The surface this binder covered was a patchwork of strands, loops and helix edges on an HTH marR-type domain-containing protein from Vagococcus. A proline, a phenylalanine and a leucine offered nonpolar footholds there, surrounded by polar and charged side chains.

The target sequence: MMTGRQVNQVFYQVKILEQQIAKIFEERVGISLSRYKLLLILQEKGPCLHSTLKEEMQIDQGAITRHLKVLENEGHVLRQRNPKNNREVFVELTNTAKNKLIACEHKHQQFEALLGTYVDETDLTNLSGLLESLTSALKAIEEK

The starting design, a 63-residue minibinder: GPRLTRLQRLRREARNLARIIRNQAEAPGAPERDREYAKQERRDVLAAIAQAEADGDDTLDDD

Predicted complex (target, then binder):
């Protein structure tokens, strides 16, 4: 069993890192990480049901609704209501969003290059594996 | 905009679903569940249009 000090330190570091990533990603790329992922899903899959996007994003209903509202207000998505089910809507990219994605992908590549001057690719790969192990462990504990 | 009759609203919805189905067909990763849902919804709307035309129903349909 690892010490309680190590566990608390890691959880706090992950919490702080998430906040830093969210802030700097949007500053450098021009869109939040979550909304960027949403636009990429729609680019790959075409018009999707709201429920499909929730599943792909693995976030709660309130979070996906807020992201889609922001994107709709910015003119990046269109929502088509399903008259048989008010809660199921189709979501699709606008042409404005396709152009936004091109710009964001360019900035994302520049950010990745910059990050690479500070962080070794091997260390990022190792970190990813450790994060997967932690995520799997927490998920297993939650299911008990 | 101007208020639509029920038949005008149904026709607009059918056009929108046709566009959605077309765009799904052009997407490399379109999920089959979402495609089938859009196709079924369009079939239902077209049936409703046919029924409204047969009944002569063009009443105003406002939310």
């Amino acid at each position: 069993m690892m010490t309680g000090r190590q566990v608390n330190q890691v959880f706090y570091q992950v919490k702080i890192l998430e906040q830093q990533i969210a802030k700097i990603f949007e500053e450098r790329v021009g869109i939040s990480l979550s909304r960027y992922k949403l636009l990429l899903i729609l680019q790959e899959k075409g018009p999707c049901l709201h429920s499909t996007l929730k599943e792909e994003m693995q976030i709660d209903q309130g979070a996906i609704t807020r992201h889609l509202k922001v994107l709709e207000n910015e003119g990046h998505v269109l929502r088509q209501r399903n008259p048989k089910n008010n809660r199921e809507v189709f979501v699709e990219l606008t042409n404005t969003a396709k152009n936004k994605l091109i710009a964001c992908e360019h900035k994302h590549q520049q950010f990745e290059a910059l990050l690479g001057t500070y962080v070794d690719e091997t260390d990022l790969t190792n970190l990813s594996g450790l994060l997967e192990s932690l995520t799997s462990a927490l998920k297993a504990i939650e299911e008990k | 905009g101007p208020r639509l009759t029920r038949l005008q609203r149904l026709r607009r919805e059918a056009r929108n679903l046709a566009r959605i189905i077309r765009n799904q067909a052009e997407a490399p990763g379109a999920p089959e569940r979402d495609r089938e849902y859009a196709k079924q919804e369009r079939r239902d709307v077209l049936a409703a249009i046919a029924q409204a035309e047969a009944d002569g129903d063009d009443t105003l349909d406002d939310d």

Every structure and binding outcome here was predicted by computation, and none came from an assay.

The binder presented two helices and the loop between them. On its first helix, I20 sat against the target's P47, Q80 and F90, while R19 formed a salt bridge with the target's E92. The loop ran past the target's E44 and K45, and the second helix covered the target's L49, T52 and F90. Mutations always refer to the binder, and each variant was compared with its parent, the best design up to that point.

With Q24R+A27L applied, predicted binding went down sharply. Q24, on the first helix, had hydrogen-bonded to the backbone of the target's P47, and A27 in the loop had rested on the target's K45. The variant could not be placed reliably on the target. Both new side chains were larger, so crowding was plausible, but their effects could not be separated.

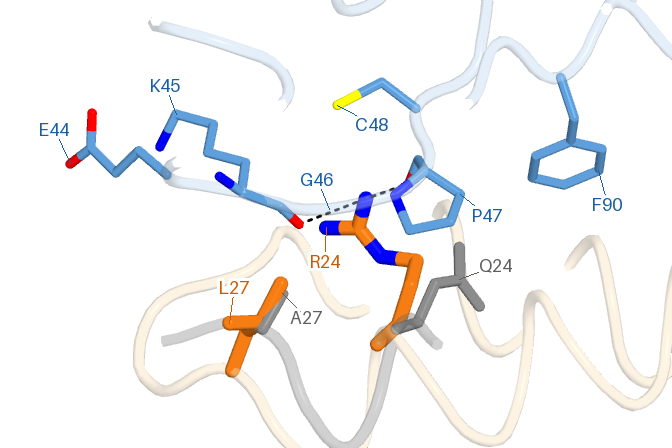
Q24R+A27L near the target's E44, K45 and P47, with old side chains in gray, new ones in orange and target residues in blue. In every panel, a dashed line is a polar contact in that particular model; only those that persist from model to model count as bonds in the text.

Given T59S, the variant was expected to bind about as well as the parent. Neither threonine nor serine made a lasting target contact from this loop position, so removing a methyl group presumably mattered little. The starting design remained the parent.

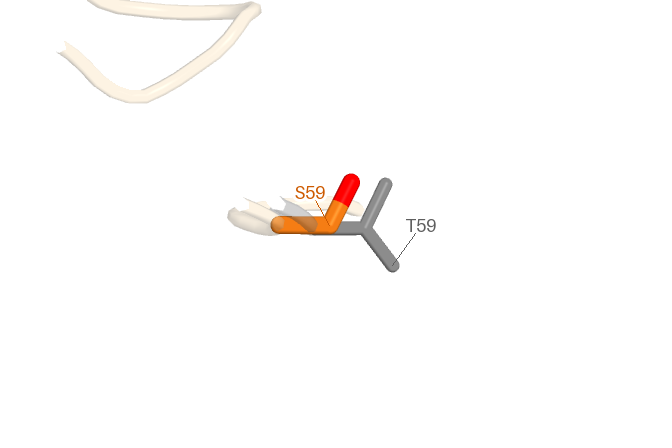
T59S, with no target residue close enough to be drawn.

G29W+D34Q greatly weakened predicted binding. G29 in the loop had made a backbone-to-backbone hydrogen bond with the target's E44. D34, on the second helix, had lain against the target's L49 and T52, hydrogen-bonding to both, in the case of L49 through the backbone. An exposed backbone NH is a natural partner for a carboxylate, and a longer, neutral glutamine may have served it poorly. With no dependable pose, though, the tryptophan could not be ruled out.

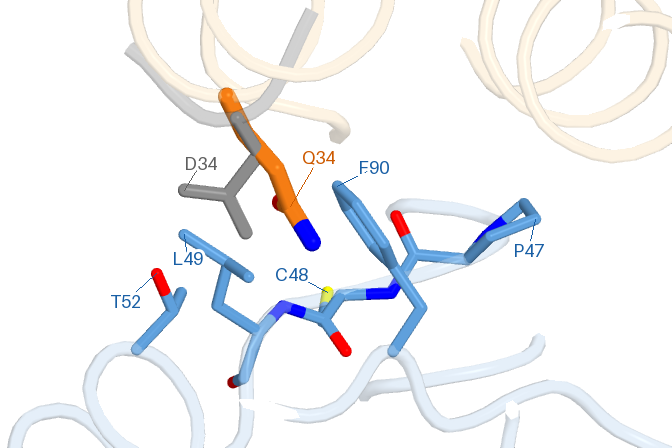
D34Q laid onto the parent's pose, near the target's L49 and T52.

According to the model, I20T likely diminished binding by a wide margin. Threonine is branched like isoleucine but smaller and more polar, and it replaced the side chain that spanned the target's P47, Q80 and F90. No convincing complex emerged, suggesting that this nonpolar contact anchored the interface.

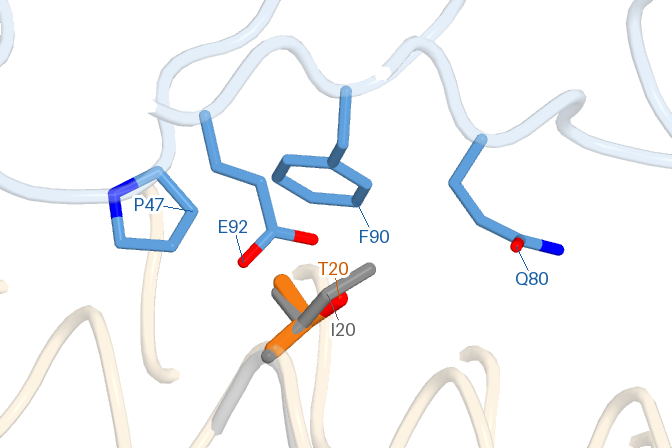
I20T laid onto the parent's pose, among the target's P47, Q80, F90 and E92.

For I20W, the prediction was strongly unfavorable. Tryptophan offered plenty of nonpolar surface, yet the binder had no well-defined position on the target. A broad, rigid ring probably did not fit the space that isoleucine had filled between the target's P47 and F90.

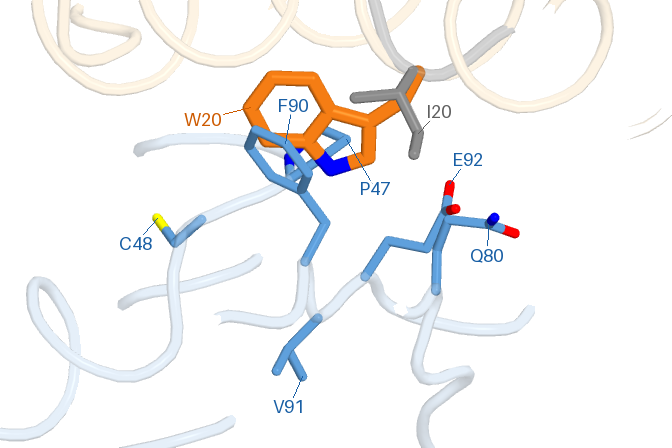
I20W laid onto the parent's pose, near the target's P47, Q80 and F90.

When N23S+A30L+E41L was applied, computed binding went down. N23, on the first helix, had touched the target's P47 and hydrogen-bonded to its E92. A30 had only grazed the target's E44 and K45, and E41 its N82. Serine may have been too short to replace the asparagine, but the pose was uncertain and any of the three could have contributed.

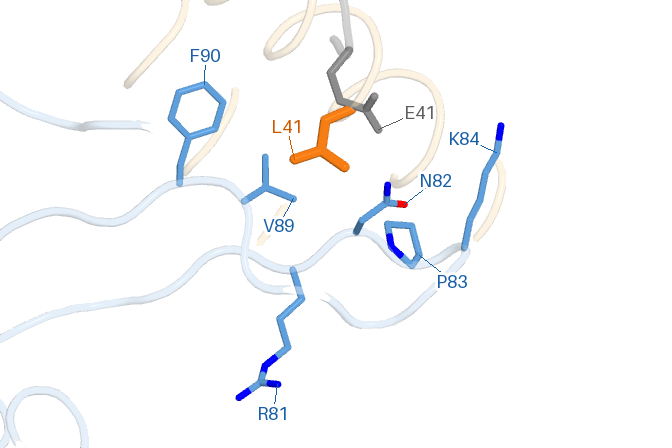
E41L near the target's N82, P83, K84 and F90.

The I20V variant was expected to fall far short of the parent in binding. Valine kept isoleucine's branching and nonpolar character and lacked just one carbon, yet it gave no reliable pose. Together with threonine and tryptophan, this suggested that the site formed by the target's P47, Q80 and F90 needed a close match in size and shape.

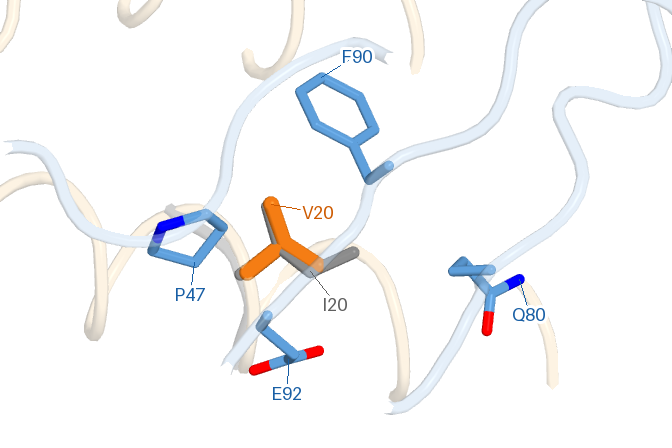
I20V laid onto the parent's pose, beside the target's P47, Q80 and F90.

E13T improved predicted binding, and this variant became the parent. Threonine leaned on the target's P83 as glutamate had, while the binder's L17, one turn along the first helix, gained a contact with the target's F90. A short, uncharged side chain may have suited the proline ring better and let the helix settle closer.

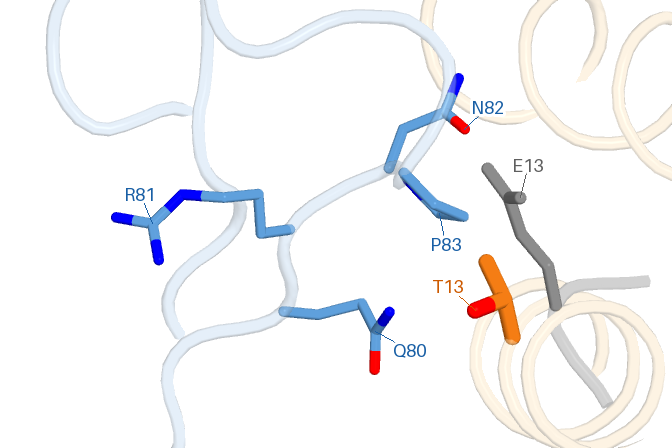
E13T beside the target's Q80 and P83.

The model indicated that L17Y+G29Y likely enhanced binding, so both mutations were carried forward. Y17 reached the target's Q80 as well as the F90 that leucine had touched. Y29 kept the backbone hydrogen bond to the target's E44 and added packing against that residue, as did the binder's neighboring P28. The rings probably buried more surface, although neither could be credited alone.

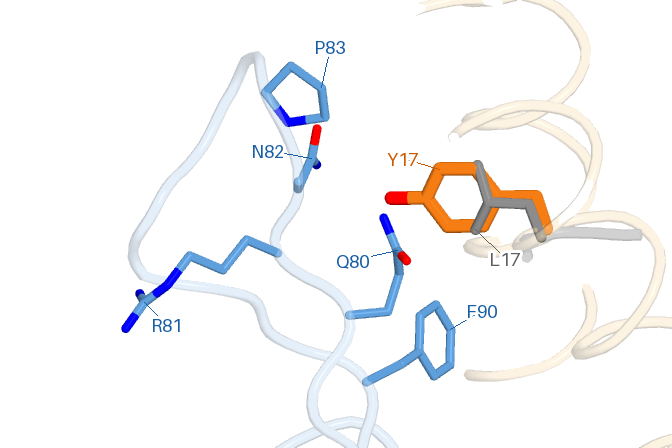
L17Y near the target's Q80 and F90.

Y17L+A30S+E41V came out as favorable for predicted binding and became the new parent. The restored L17 touched both Q80 and F90 on the target, so those contacts did not require a ring. S30 only brushed the target's K45, and V41 replaced glutamate's hydrogen bond to the target's N82 with packing.

Elsewhere, the binder's T13 reached the target's Q80, its Y37 hydrogen-bonded to the target's E88, and its D44 settled against the target's K84. The target's E44 lost its contact with P28 and its backbone bond with Y29. A compact valine may have helped the second helix approach the target's loop, but it was not tested alone.

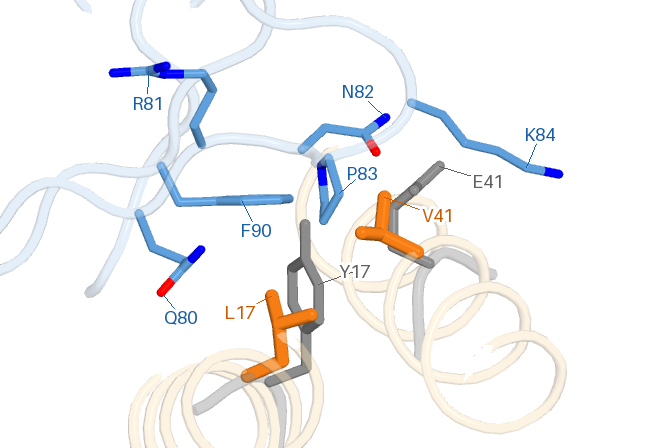
Y17L+E41V near the target's Q80, N82 and F90.

With T13E+Y29G+S30A in place, modelled binding dropped. These reversions left V41 as the only difference from the starting design. E13 touched the target's Q80 but missed P83, G29 traded packing on the target's E44 for the backbone hydrogen bond, and A30 still just skimmed the target's K45. The lost packing may have outweighed the recovered bond.

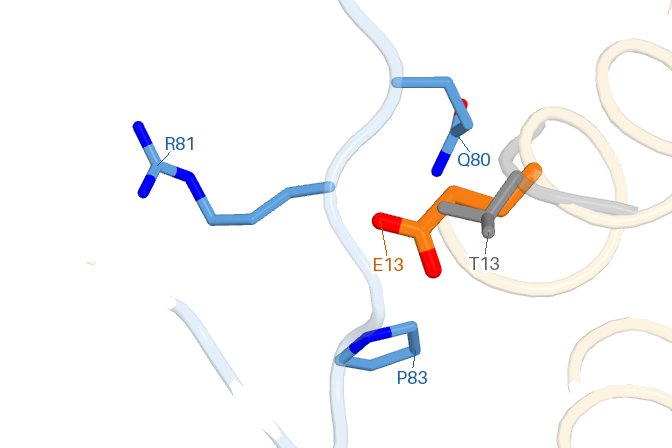
T13E near the target's Q80, R81 and P83.

Given L17A+D34N, the variant was expected to bind much less well than the parent, and it had no trustworthy pose. Alanine removed most of the side chain that had met the target's Q80 and F90. Asparagine kept aspartate's size beside the target's L49 and T52 but gave up the charge that can strengthen such hydrogen bonds. Either loss might have been enough.

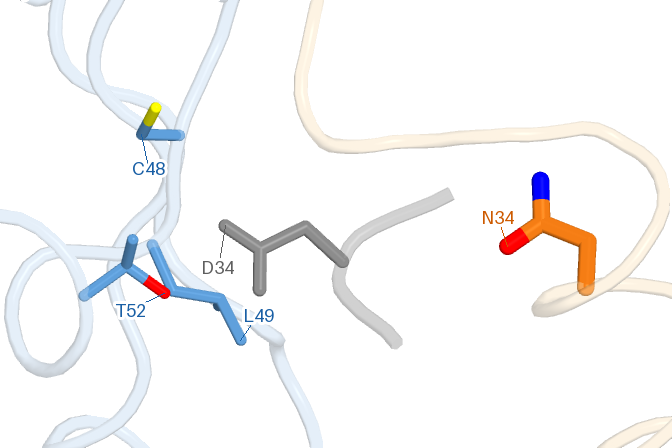
D34N laid onto the parent's pose, beside the target's C48, L49 and T52.

L17F+D34K+V41L severely weakened predicted binding. It put larger side chains at the contacts with the target's F90 and N82, and the pose became unreliable. Lysine was a natural suspect, since its ammonium group cannot accept hydrogen bonds from the target's L49 backbone or T52, but the other mutations shared the doubt.

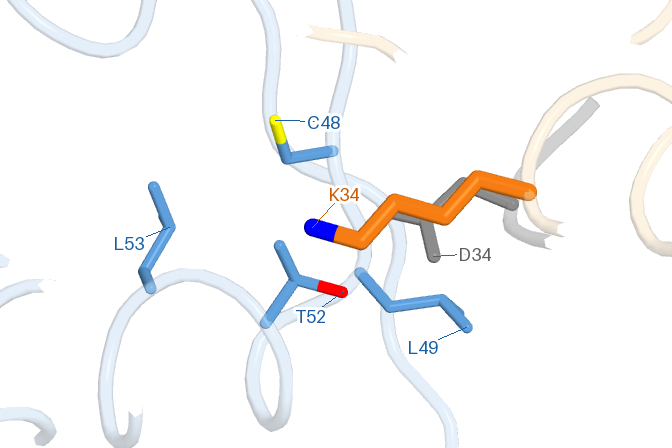
D34K laid onto the parent's pose, near the target's L49, T52 and L53.

By the model's account, L17H+A27L likely reduced binding a great deal. H17 kept the target's F90 but lost Q80, while L27 rested on the target's K45 as alanine had. The binder's I20 gained a contact with the target's E92, but T13 left the target's Q80, and N23 and Y37 lost their hydrogen bonds to the target's E92 and E88. Such scattered changes suggested that the binder had shifted to accommodate one or both new residues.

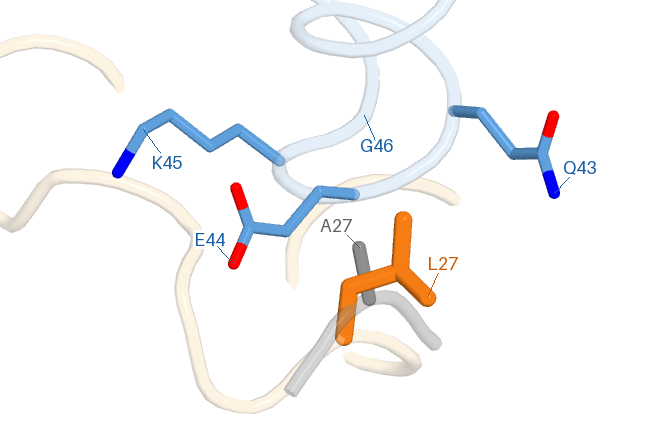
A27L beside the target's E44, K45 and G46.

The predicted effect of V41Q+D44K was very unfavorable, with no dependable placement of the binder. V41 had packed against the target's N82, and the binder's D44 had formed a salt bridge with the target's K84. Swapping that aspartate for lysine would bring two positive charges together, a plausible cause, though the glutamine may also have contributed.

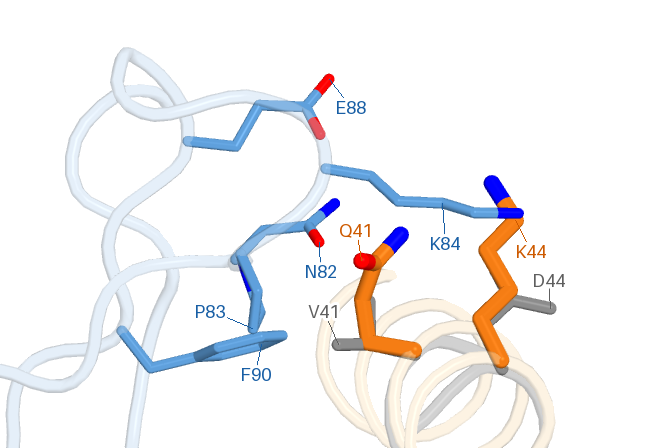
V41Q+D44K laid onto the parent's pose, near the target's N82 and K84.

When N23I+P31N+D34E was introduced, predicted binding declined. I23 still touched the target's P47 but could not hydrogen-bond to its E92, and N31 lost proline's contact with the target's K45. E34 preserved aspartate's interactions with the target's L49 and T52, pointing toward the other two mutations without proving it. The binder's P28 and Y29 regained their earlier interactions with the target's E44, and V41 reached the target's F90, apparently without making up the difference.

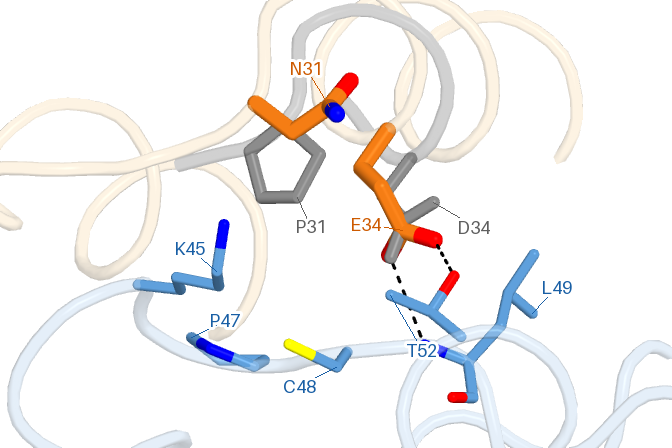
D34E+P31N near the target's K45, L49 and T52.

The R42H variant was expected to roughly equal the parent in binding. Although it lay on the second helix next to V41, position 42 had no consistent target contact as either arginine or histidine. The parent was kept.

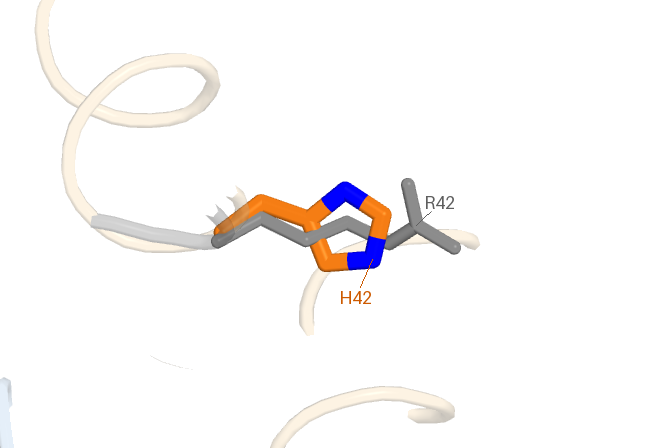
R42H, with no target residue near enough to be drawn.

S30P+P31A+D34Y markedly weakened computed binding. P30, like serine, hardly met the target's K45, and A31 gave up most of proline's contact with it. Y34 kept the packing on the target's L49 and T52 and the hydrogen bond to T52, but lost the bond to the L49 backbone, while the binder's Y37 came away from L49. T13 gained a hydrogen bond to the target's Q80, and P28 and Y29 renewed their interactions with the target's E44. The losses around L49 and K45 probably counted for more.

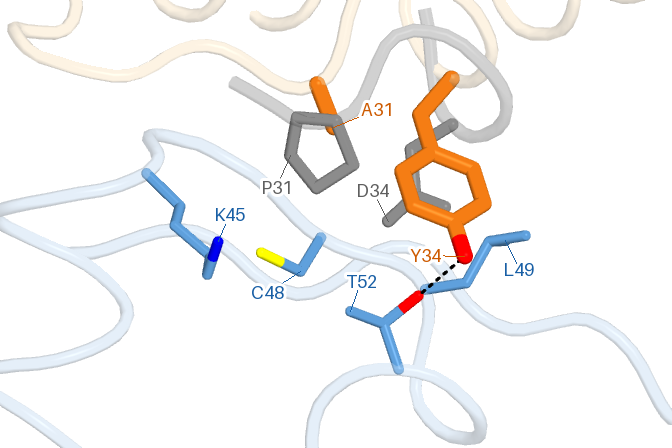
D34Y+P31A near the target's K45, L49 and T52.

The model suggested that Y29G+V41Q+A50E likely diminished binding. G29 again exchanged packing on the target's E44 for a backbone hydrogen bond, Q41 still touched the target's N82, and position 50 stayed clear of the target. The binder's L17 lost the target's Q80 and F90, and D44 lost its packing on the target's K84, hinting at a looser fit. Since Q41 allowed a defined pose here, D44K looked the likelier cause of the earlier V41Q+D44K result.

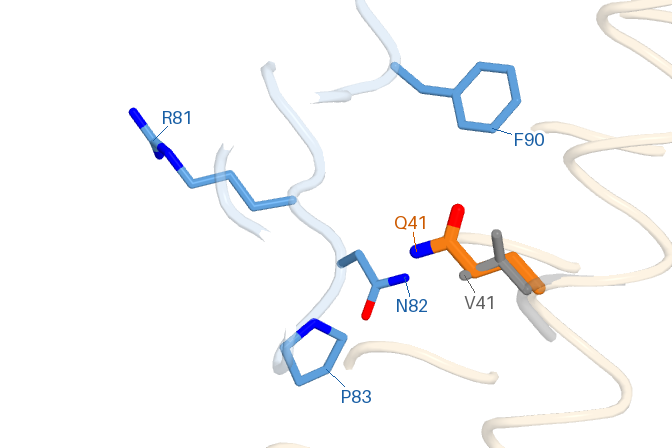
V41Q near the target's N82, P83 and F90.

The best design overall was the one produced by Y17L+A30S+E41V. It differed from the start by E13T+G29Y+A30S+E41V and was predicted to bind far better, with a confidently modelled interface.

Its sequence: GPRLTRLQRLRRTARNLARIIRNQAEAPYSPERDREYAKQVRRDVLAAIAQAEADGDDTLDDD

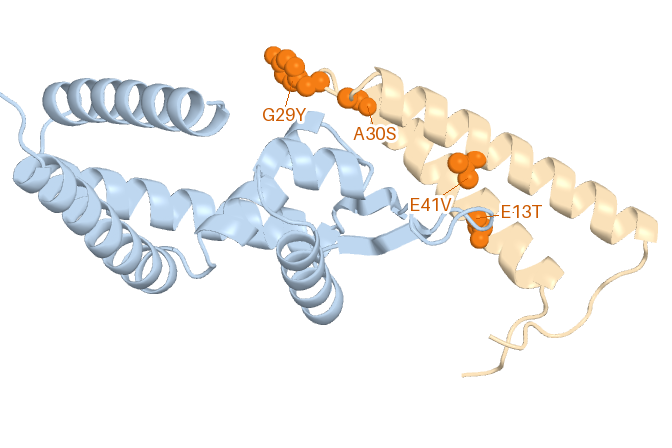
The whole final complex, with the target in pale blue, the binder in pale orange and side chains that differ from the start as orange spheres.

For this target, the predictions favored a closely fitted nonpolar center. Isoleucine at binder position 20, against the target's P47, Q80 and F90, had the clearest evidence, since smaller, more polar and bulkier replacements all fared much worse. The binder's L17, Y37 and A38 also covered F90. At the edges, the predictions favored threonine over glutamate at position 13, by the target's P83. Tyrosine at 29 against the target's E44 and valine at 41 against its N82 also featured, though both arrived with other mutations.

Around that center, the favored designs kept their polar partners: binder N16 with the target's Q80, R19 and N23 with its E92, Q24 with its P47 backbone, D34 with its L49 backbone and T52, Y37 with its N82 and E88, and D44 with its K84. On evidence from combined mutations, the predictions argued against removing the carboxylate at binder position 34, placing a positive charge at 44, enlarging A27, or giving up N23 or P31. Conservative changes away from the interface, at 42 and 59, made little predicted difference.